User: The target is HicB, a bacterial antitoxin.

Target sequence: MKKDFKYYLKLKYTERIKRNSDGSYFAEIEELPGCMTEADTKEQVLQMLEDAKRDWLEVALKRKIAVPEPSVDDYSGKFNVRMPKFLHRNLAYRAKSEGVSLNTLISTTLANAIKQ

The starting design is a 94-residue minibinder.

Binder sequence: SAIDEFIEEFREVEEEMKDEGFRKEFRYFIRELEFVRELKESGDKALRDIAIVIAEMTFRRAKRIIKKSFDEEEAEELIERLTERFEAAVRELE

In silico complex, binder last:
């Protein structure tokens, strides 16, 4: 099955938009390296990002360079975990003593554990 | 290197521009091409392919801005020089 320009243009790539400290906007497409732009207004940066996306796809396809596809994100970030009552209590106590929410403590602890 | 000469051409064009918005875009392009140079130095074929895509994308965007920023004769001359630098940079990445 041939994947052409129209195929990739319809894919739901991940767009990131960030307001810089000087008030300008940075935008990028996460899955397309170097597909990014900057502009003074949000409207401009979004339009320029769409143009950059089209340019990226056209160049890659013309040169027969593999085009990355966006990841399917099936994870909401919410799930239920069953644990012993003593562990739940100890996590809650530590979160309180550290001045953070239970969610924050768990998230940072898990992030550190899987980093290794 | 051909990539360094390509980047330098962007710096020269940016210094001749009067519109601060276009100058800002060119400074951004220069940073993209510095990333291209880093990808080349990695030695990885896949990263070199990506570097080529970025280089050509940046080259196309630069041409559009040059046409808006300079008169027809000057724009044509700048684009011709930029094209020569672009082609050399791509050959070096290949």
């Amino acid at each position: 099955m041939k994947k052409d320009f129209k195929y990739y243009l319809k894919l739901k790539y991940t767009e990131r938009i960030k307001r810089n400290s000087d008030g300008s906007y940075f935008a990028e497409i996460e899955e397309l390296p170097g597909c990014m732009t900057e502009a003074d207004t949000k409207e401009q940066v979004l339009q320029m990002l769409e143009d950059a996306k089209r340019d990226w796809l056209e160049v890659a396809l013309k040169r027969k360079i593999a085009v990355p596809e966006p990841s399917v994100d099936d994870y909401s970030g919410k799930f239920n975990v069953r644990m012993p009552k003593f562990l739940h209590r100890n996590l809650a106590y530590r979160a309180k003593s550290e001045g953070v929410s239970l969610n924050t403590l768990i998230s940072t602890t898990l992030a550190n554990a899987i980093k290794q | 290197s051909a990539i360094d000469e390509f980047i330098e051409e962007f710096r020269e064009v940016e210094e001749e521009m009067k519109d601060e918005g276009f100058r800002k875009e060119f400074r951004y392009f220069i940073r993209e091409l510095e990333f291209v140079r880093e990808l080349k130095e990695s030695g990885d074929k896949a990263l070199r392919d990506i570097a080529i895509v970025i280089a050509e994308m940046t080259f196309r965007r630069a041409k559009r801005i040059i046409k808006k920023s300079f008169d027809e004769e000057e724009a044509e001359e700048l684009i011709e020089r930029l094209t020569e630098r672009f082609e050399a940079a791509v050959r070096e990445l290949e």

Where does it sit?

Expert: Its second and third helices face a site spanning the target's P33–G34 loop, the M36–E38 strand and the helix around D55–R63, with I65 just beyond. All structures and binding effects here are computed predictions, not laboratory measurements.

User: The start is the current lead. In the binder, K24 on helix 2 forms a salt bridge with target D22, and I52 on helix 3 rests against target R63. Would K24->Y with I52->Q disrupt binding?

Expert: Yes, predicted binding weakens. Y24 hydrogen-bonds to target E38 and Q52 to target R63, while binder I50 loses target W56. The new bonds may not repay the lost charge pair and hydrophobic contact.

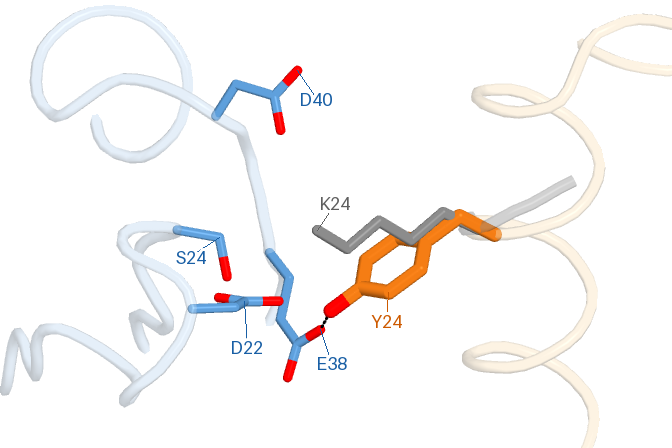
K24->Y near target D22 and E38, with the old side chain gray, the new one orange and target residues blue. Only one of the repeated predictions is pictured each time, with dashes for its possible hydrogen bonds; some don't hold up in repeat predictions, and the text doesn't count them.

User: On helix 2, Y28 covers target F26 and M36–E38, E32 grazes G34 and M36, and E25 has no steady partner. What do E25->Q, Y28->R and E32->K do to binding strength?

Expert: Probably nothing, so the current lead stays. R28 pairs with target E38, K32 meets M36 and Q25 remains free, while binder F35 gains target E98, V100 and T104. These gains may offset the lost aromatic packing.

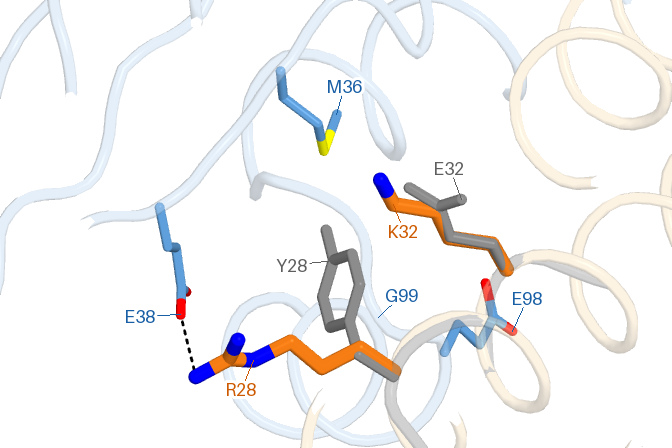
Y28->R and E32->K beside target M36 and E38.

User: K24 pairs with target D22, while on helix 3, I50 touches P33 and W56, and I54 touches P33 and G34. Would K24->A, I50->L and I54->T destabilise the complex?

Expert: Yes, the predicted loss is large, and the model cannot place the binder reliably. Removing a charge pair while altering the hydrophobic cover of the target's loop may be too much together.

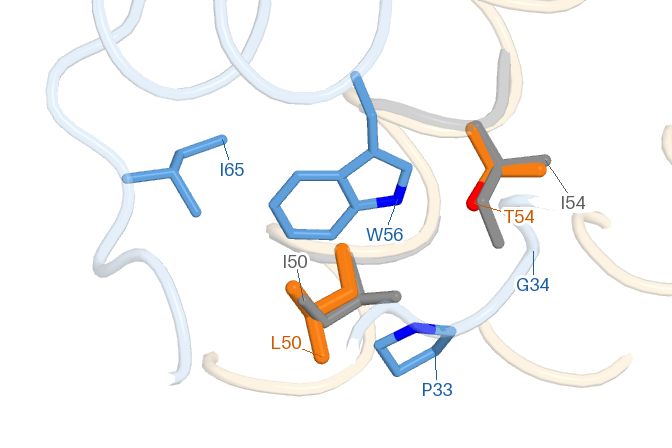
I50->L and I54->T near target P33, G34 and W56.

User: Binder I65, on helix 3, has no lasting target contact. Which binds more tightly, the I65->T variant or the current lead?

Expert: Neither; they look equivalent in the predictions. T65 also makes no steady contact, which probably explains why polarity is tolerated.

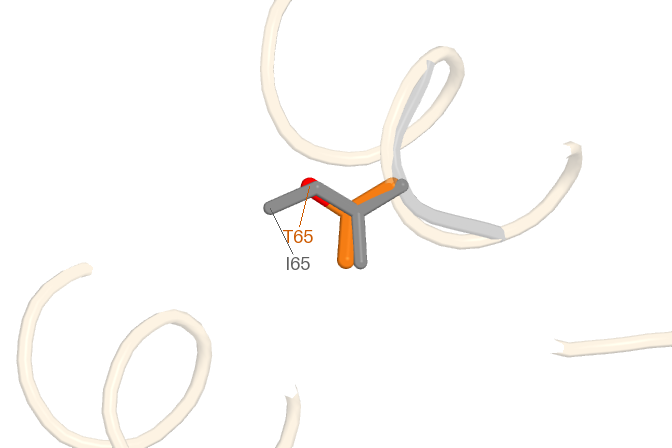
I65->T, with no target residue close enough to draw.

User: Binder I52 leans on target R63. What would you expect from I52->A?

Expert: Expect weaker binding. A52 still touches R63, but a lone methyl group probably covers less of the arginine's hydrocarbon stem.

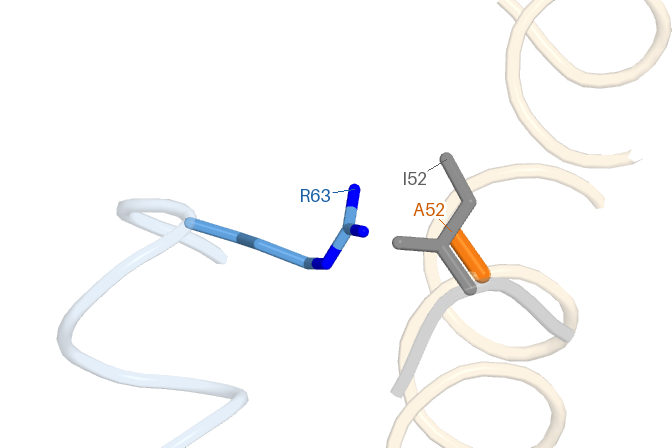
I52->A beside target R63.

User: Y28 lies across the target's strands. On helix 3, D49 touches target I65, and E56 touches V59 and pairs with K62 and R63. Is the binder worse after Y28->T, D49->L and E56->W?

Expert: Yes, it is predicted to be much worse, with no dependable binding arrangement. Losing the ring and the salt bridges together is a plausible cause.

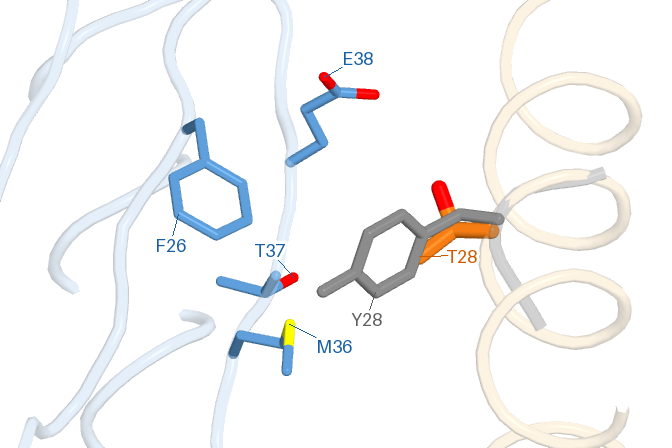
Y28->T near target F26, M36, T37 and E38.

User: E25 has no steady partner, and F86 on helix 4 only brushes target R63. Would E25->L with F86->Q disrupt binding?

Expert: No, predicted binding looks undisturbed, and neither is kept. L25 reaches target M48 and Q86 is free. Binder F35 gains target V100 and T104, but I54 loses P33, so the changes may cancel.

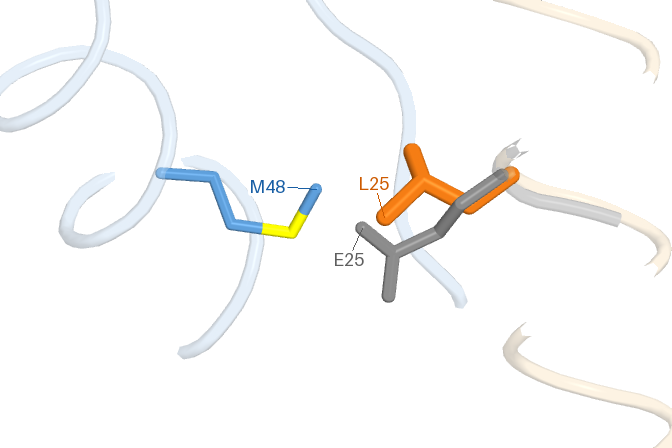
E25->L beside target M48.

User: E15 on helix 1 has no regular partner, while V53 on helix 3 nestles among target W56, V59, A60 and I65. What do E15->A and V53->I do to binding strength?

Expert: Probably strengthen it, and this variant becomes the current lead. A15 stays free and I53 keeps the same partners, although binder Y28, I50 and I54 lose target M36, W56 and P33, respectively. Isoleucine may fill the hydrophobic patch better, but neither substitution is tested alone.

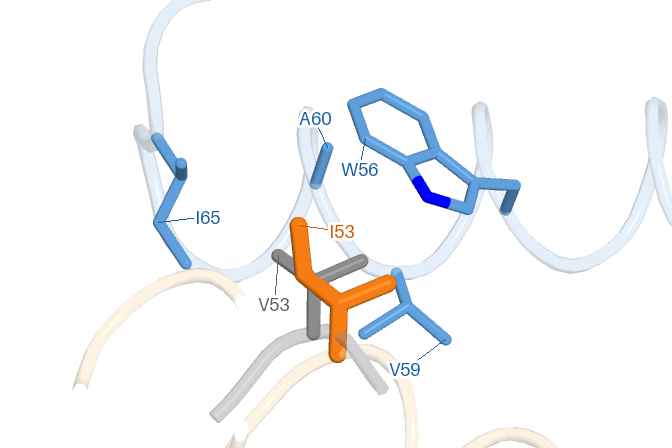
V53->I among target W56, V59, A60 and I65.

User: Binder E56 touches target V59 and pairs with K62 and R63. Would E56->D destabilise the complex?

Expert: Yes, the modelled complex is less stable. D56 keeps V59 and R63 but loses K62, and binder E94 loses its salt bridge to R63. Aspartate has the same charge but probably too little reach.

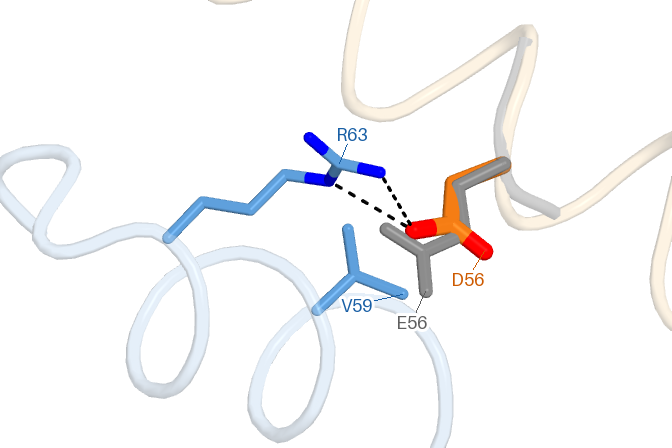
E56->D near target V59 and R63.

User: I52 touches target R63, M57 on helix 3 touches target A52, D55 and W56, and L93 on helix 4 has no steady partner. Which binds more tightly, the current lead or a variant with I52->L, M57->V and L93->I?

Expert: The variant, by prediction, so it becomes the current lead. L52 stays against R63, V57 meets D55, W56 and V59, and I93 is free. Compact valine may sit more snugly against the target's helix, though the credit cannot be divided.

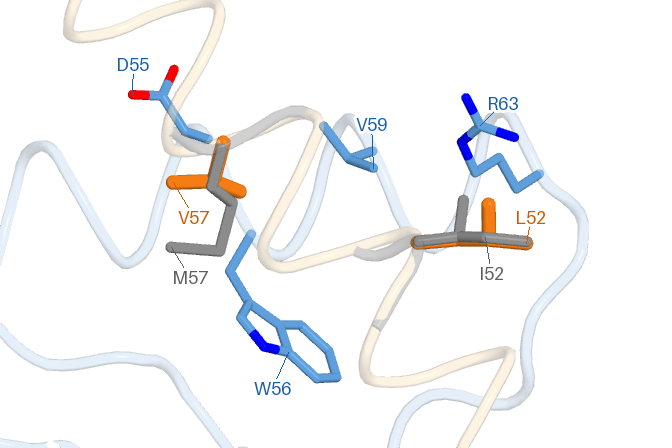
M57->V and I52->L beside target D55, W56, V59 and R63.

User: Binder I54 now touches only target G34. What would you expect from I54->V?

Expert: Expect stronger binding; this is now the current lead. V54 keeps G34, binder Y28 gains a hydrogen bond to the target's T37 backbone, and F35 meets M36. Contacts with target G99, T104 and T108 disappear. The smaller side chain may let the binder settle closer to the strand.

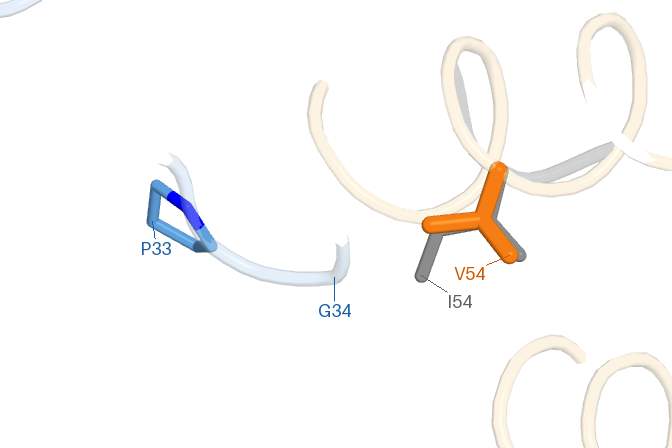
I54->V beside target P33 and G34.

User: K24 now pairs with target D40, I50 touches P33, and L78 on helix 4 has no lasting partner. Is the binder worse after K24->R, I50->L and L78->K?

Expert: Yes, predicted binding is far worse. R24 and L50 keep those partners and K78 is free, but the hydrogen bond to target T37's backbone goes, as do the M36 and G34 contacts. Leucine's different branching, or lysine unsettling the binder's fold, could shift the fit.

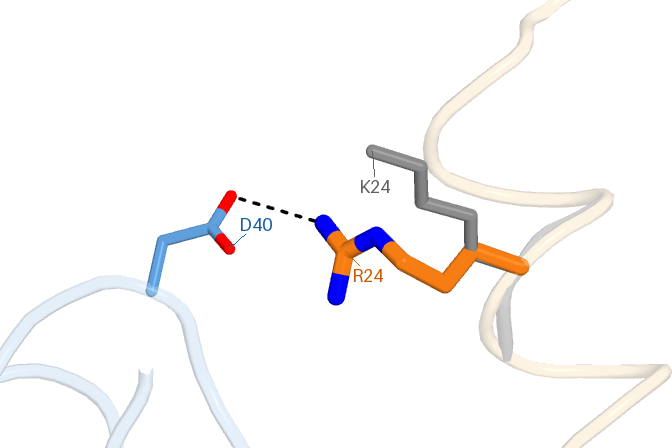
K24->R beside target D40.

User: Y28 hydrogen-bonds to target T37 and touches E38, I50 touches P33, and the terminal E94 pairs with R63. Would Y28->Q, I50->M and E94->W disrupt binding?

Expert: Yes, severely, according to the model. M50 adds target W56, but Q28 only skims E38 and G99, W94 finds no partner, and the M36 and G34 contacts go. Extra hydrophobic reach apparently cannot cover those losses.

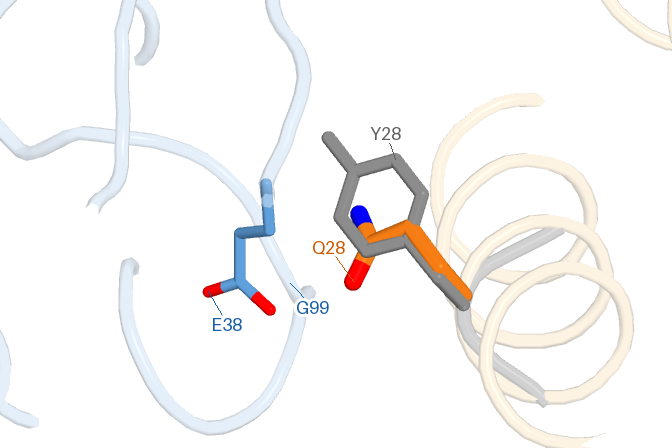
Y28->Q near target E38 and G99.

User: E14 on helix 1 has no steady target contact. What does E14->K do to binding strength?

Expert: Probably weakens it. K14 has no partner either, and binder Y28 even gains a hydrogen bond to the target's M36 backbone. The contacts do not explain this result.

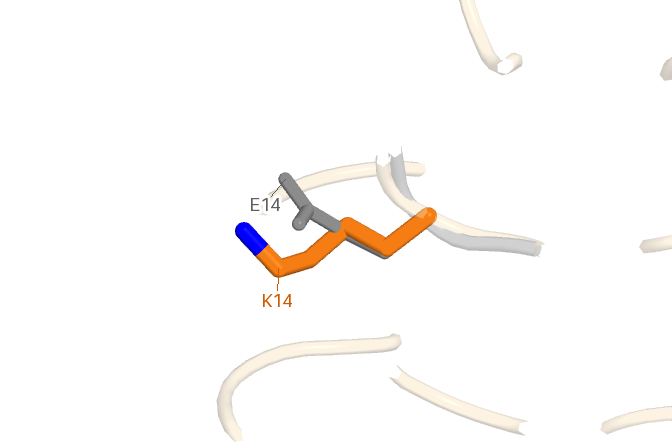
E14->K, with no target residue close enough to draw.

User: Y28 and helix 3's R61 both hydrogen-bond to target T37, and I53 sits among W56, V59, A60 and I65. Would Y28->K, I53->Q and R61->Y destabilise the complex?

Expert: Yes, greatly in the prediction, which yields no trustworthy placement. Polar glutamine probably suits the hydrophobic patch poorly, and both partners of T37 change at once.

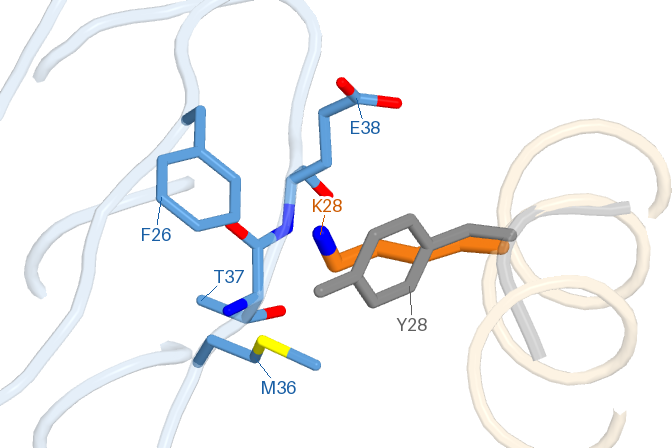
Y28->K near target F26, M36, T37 and E38.

User: Y28 holds target T37 and E38, D49 touches target I65, and I53 occupies the hydrophobic patch. Which binds more tightly, the current lead or a variant with Y28->W, D49->F and I53->F?

Expert: The current lead, by a wide predicted margin. The variant's position on the target is uncertain; the bulkier rings may crowd the interface.

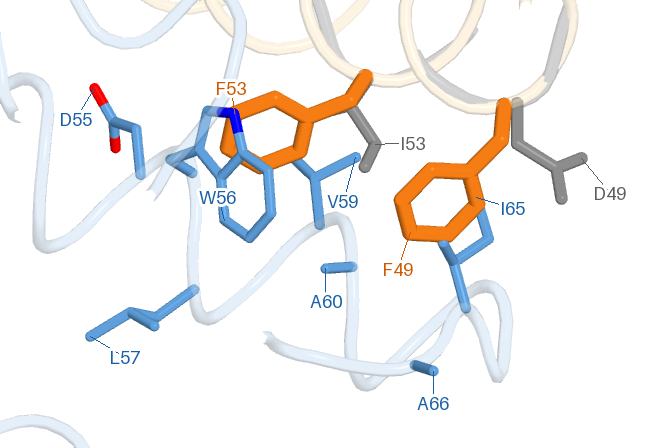
I53->F and D49->F near target W56, V59, A60 and I65.

User: D49 touches target I65, R61 hydrogen-bonds to T37, and E94 pairs with R63. What would you expect from D49->E, R61->Y and E94->A?

Expert: Expect much weaker binding. E49 keeps I65, Y61 bonds instead to the backbone of target D51 and A52, and A94 is free. Binder R60 gains a salt bridge with D55, which seemingly cannot replace the lost links.

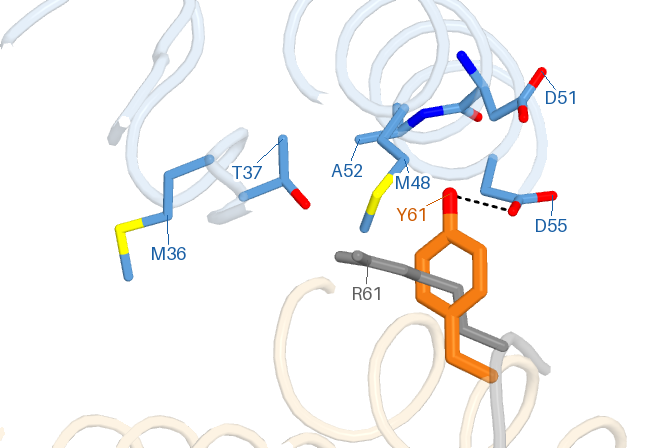
R61->Y near target T37, D51 and A52.

User: R31 on helix 2 pairs with target E38, D49 touches I65, and V57 touches D55 and V59. Is the binder worse after R31->K, D49->E and V57->R?

Expert: Yes, far worse in the model. K31 and E49 keep their partners, while R57 touches D55 and bonds to the M36 backbone but leaves V59. A long, charged side chain may fit badly here, though D49->E could also contribute.

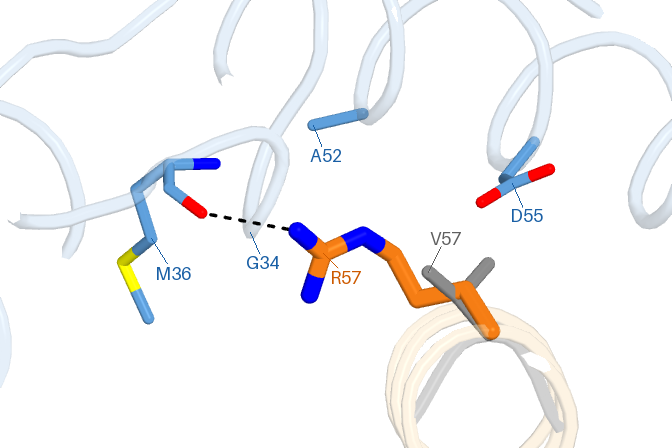
V57->R near target M36 and D55.

User: Binder R61 hydrogen-bonds to target T37. Would R61->Y alone disrupt binding?

Expert: Yes, predicted binding weakens. Y61 again turns to target D51 and A52, while binder Y28 gains a bond to the M36 backbone and R60 pairs with D55. Arginine's link to the strand seems more valuable. The drop is smaller than with D49->E and E94->A added, suggesting that pair carries its own cost.

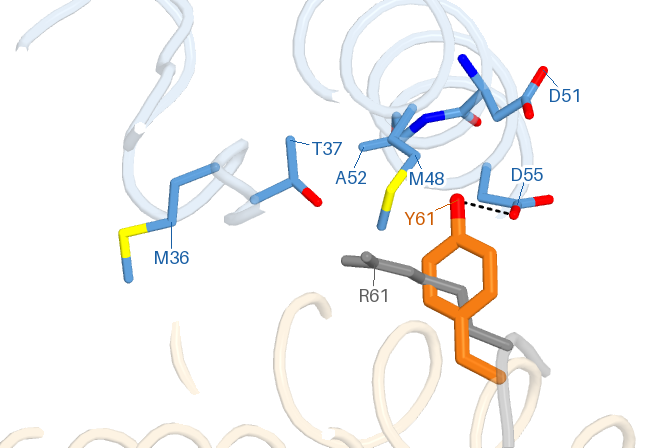
R61->Y alone near target M36, T37, D51 and A52.

User: Which design is best overall?

Expert: The one carrying E15->A, I52->L, V53->I, I54->V, M57->V and L93->I. It has a confidently modelled interface and is predicted to bind far better than the start.

Final sequence: SAIDEFIEEFREVEAEMKDEGFRKEFRYFIRELEFVRELKESGDKALRDIALIVAEVTFRRAKRIIKKSFDEEEAEELIERLTERFEAAVREIE

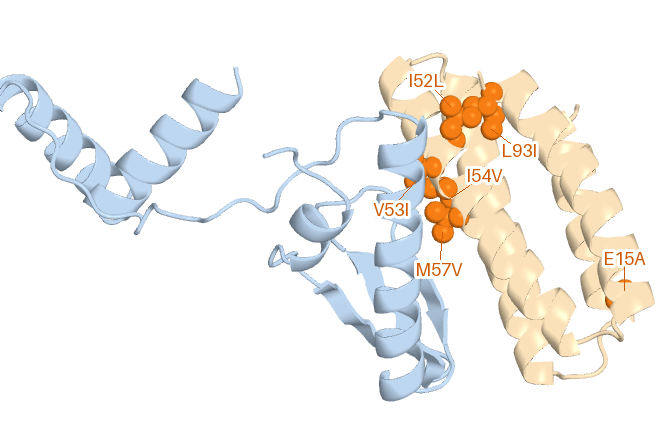
The final complex, with the target pale blue, the binder pale orange and side chains that differ from the start as orange spheres.

User: What does this target want from a binder?

Expert: The predictions favor medium-sized aliphatic side chains along binder helix 3: I53 against target W56, V59, A60 and I65, I50 on P33, L52 along R63, and compact valines at 54 and 57 against G34 and the target's helix.

Around these, they favor complementary charges with enough reach. Binder E56 pairs with target K62 and R63, E94 with R63, R60 with E58, R64 with D55, R31 with E38 and K24 with D40. Binder Y28 and R61 hydrogen-bond to the strand at T37, with F35 on neighbouring M36, although arginine at 28 is tolerated in one combination.

The single substitutions to avoid are alanine at 52, aspartate at 56, tyrosine at 61 and lysine at 14. Polar or aromatic residues at 53, arginine at 57 and replacements of D49 or I50 also look unfavorable, but that evidence comes only from combined substitutions.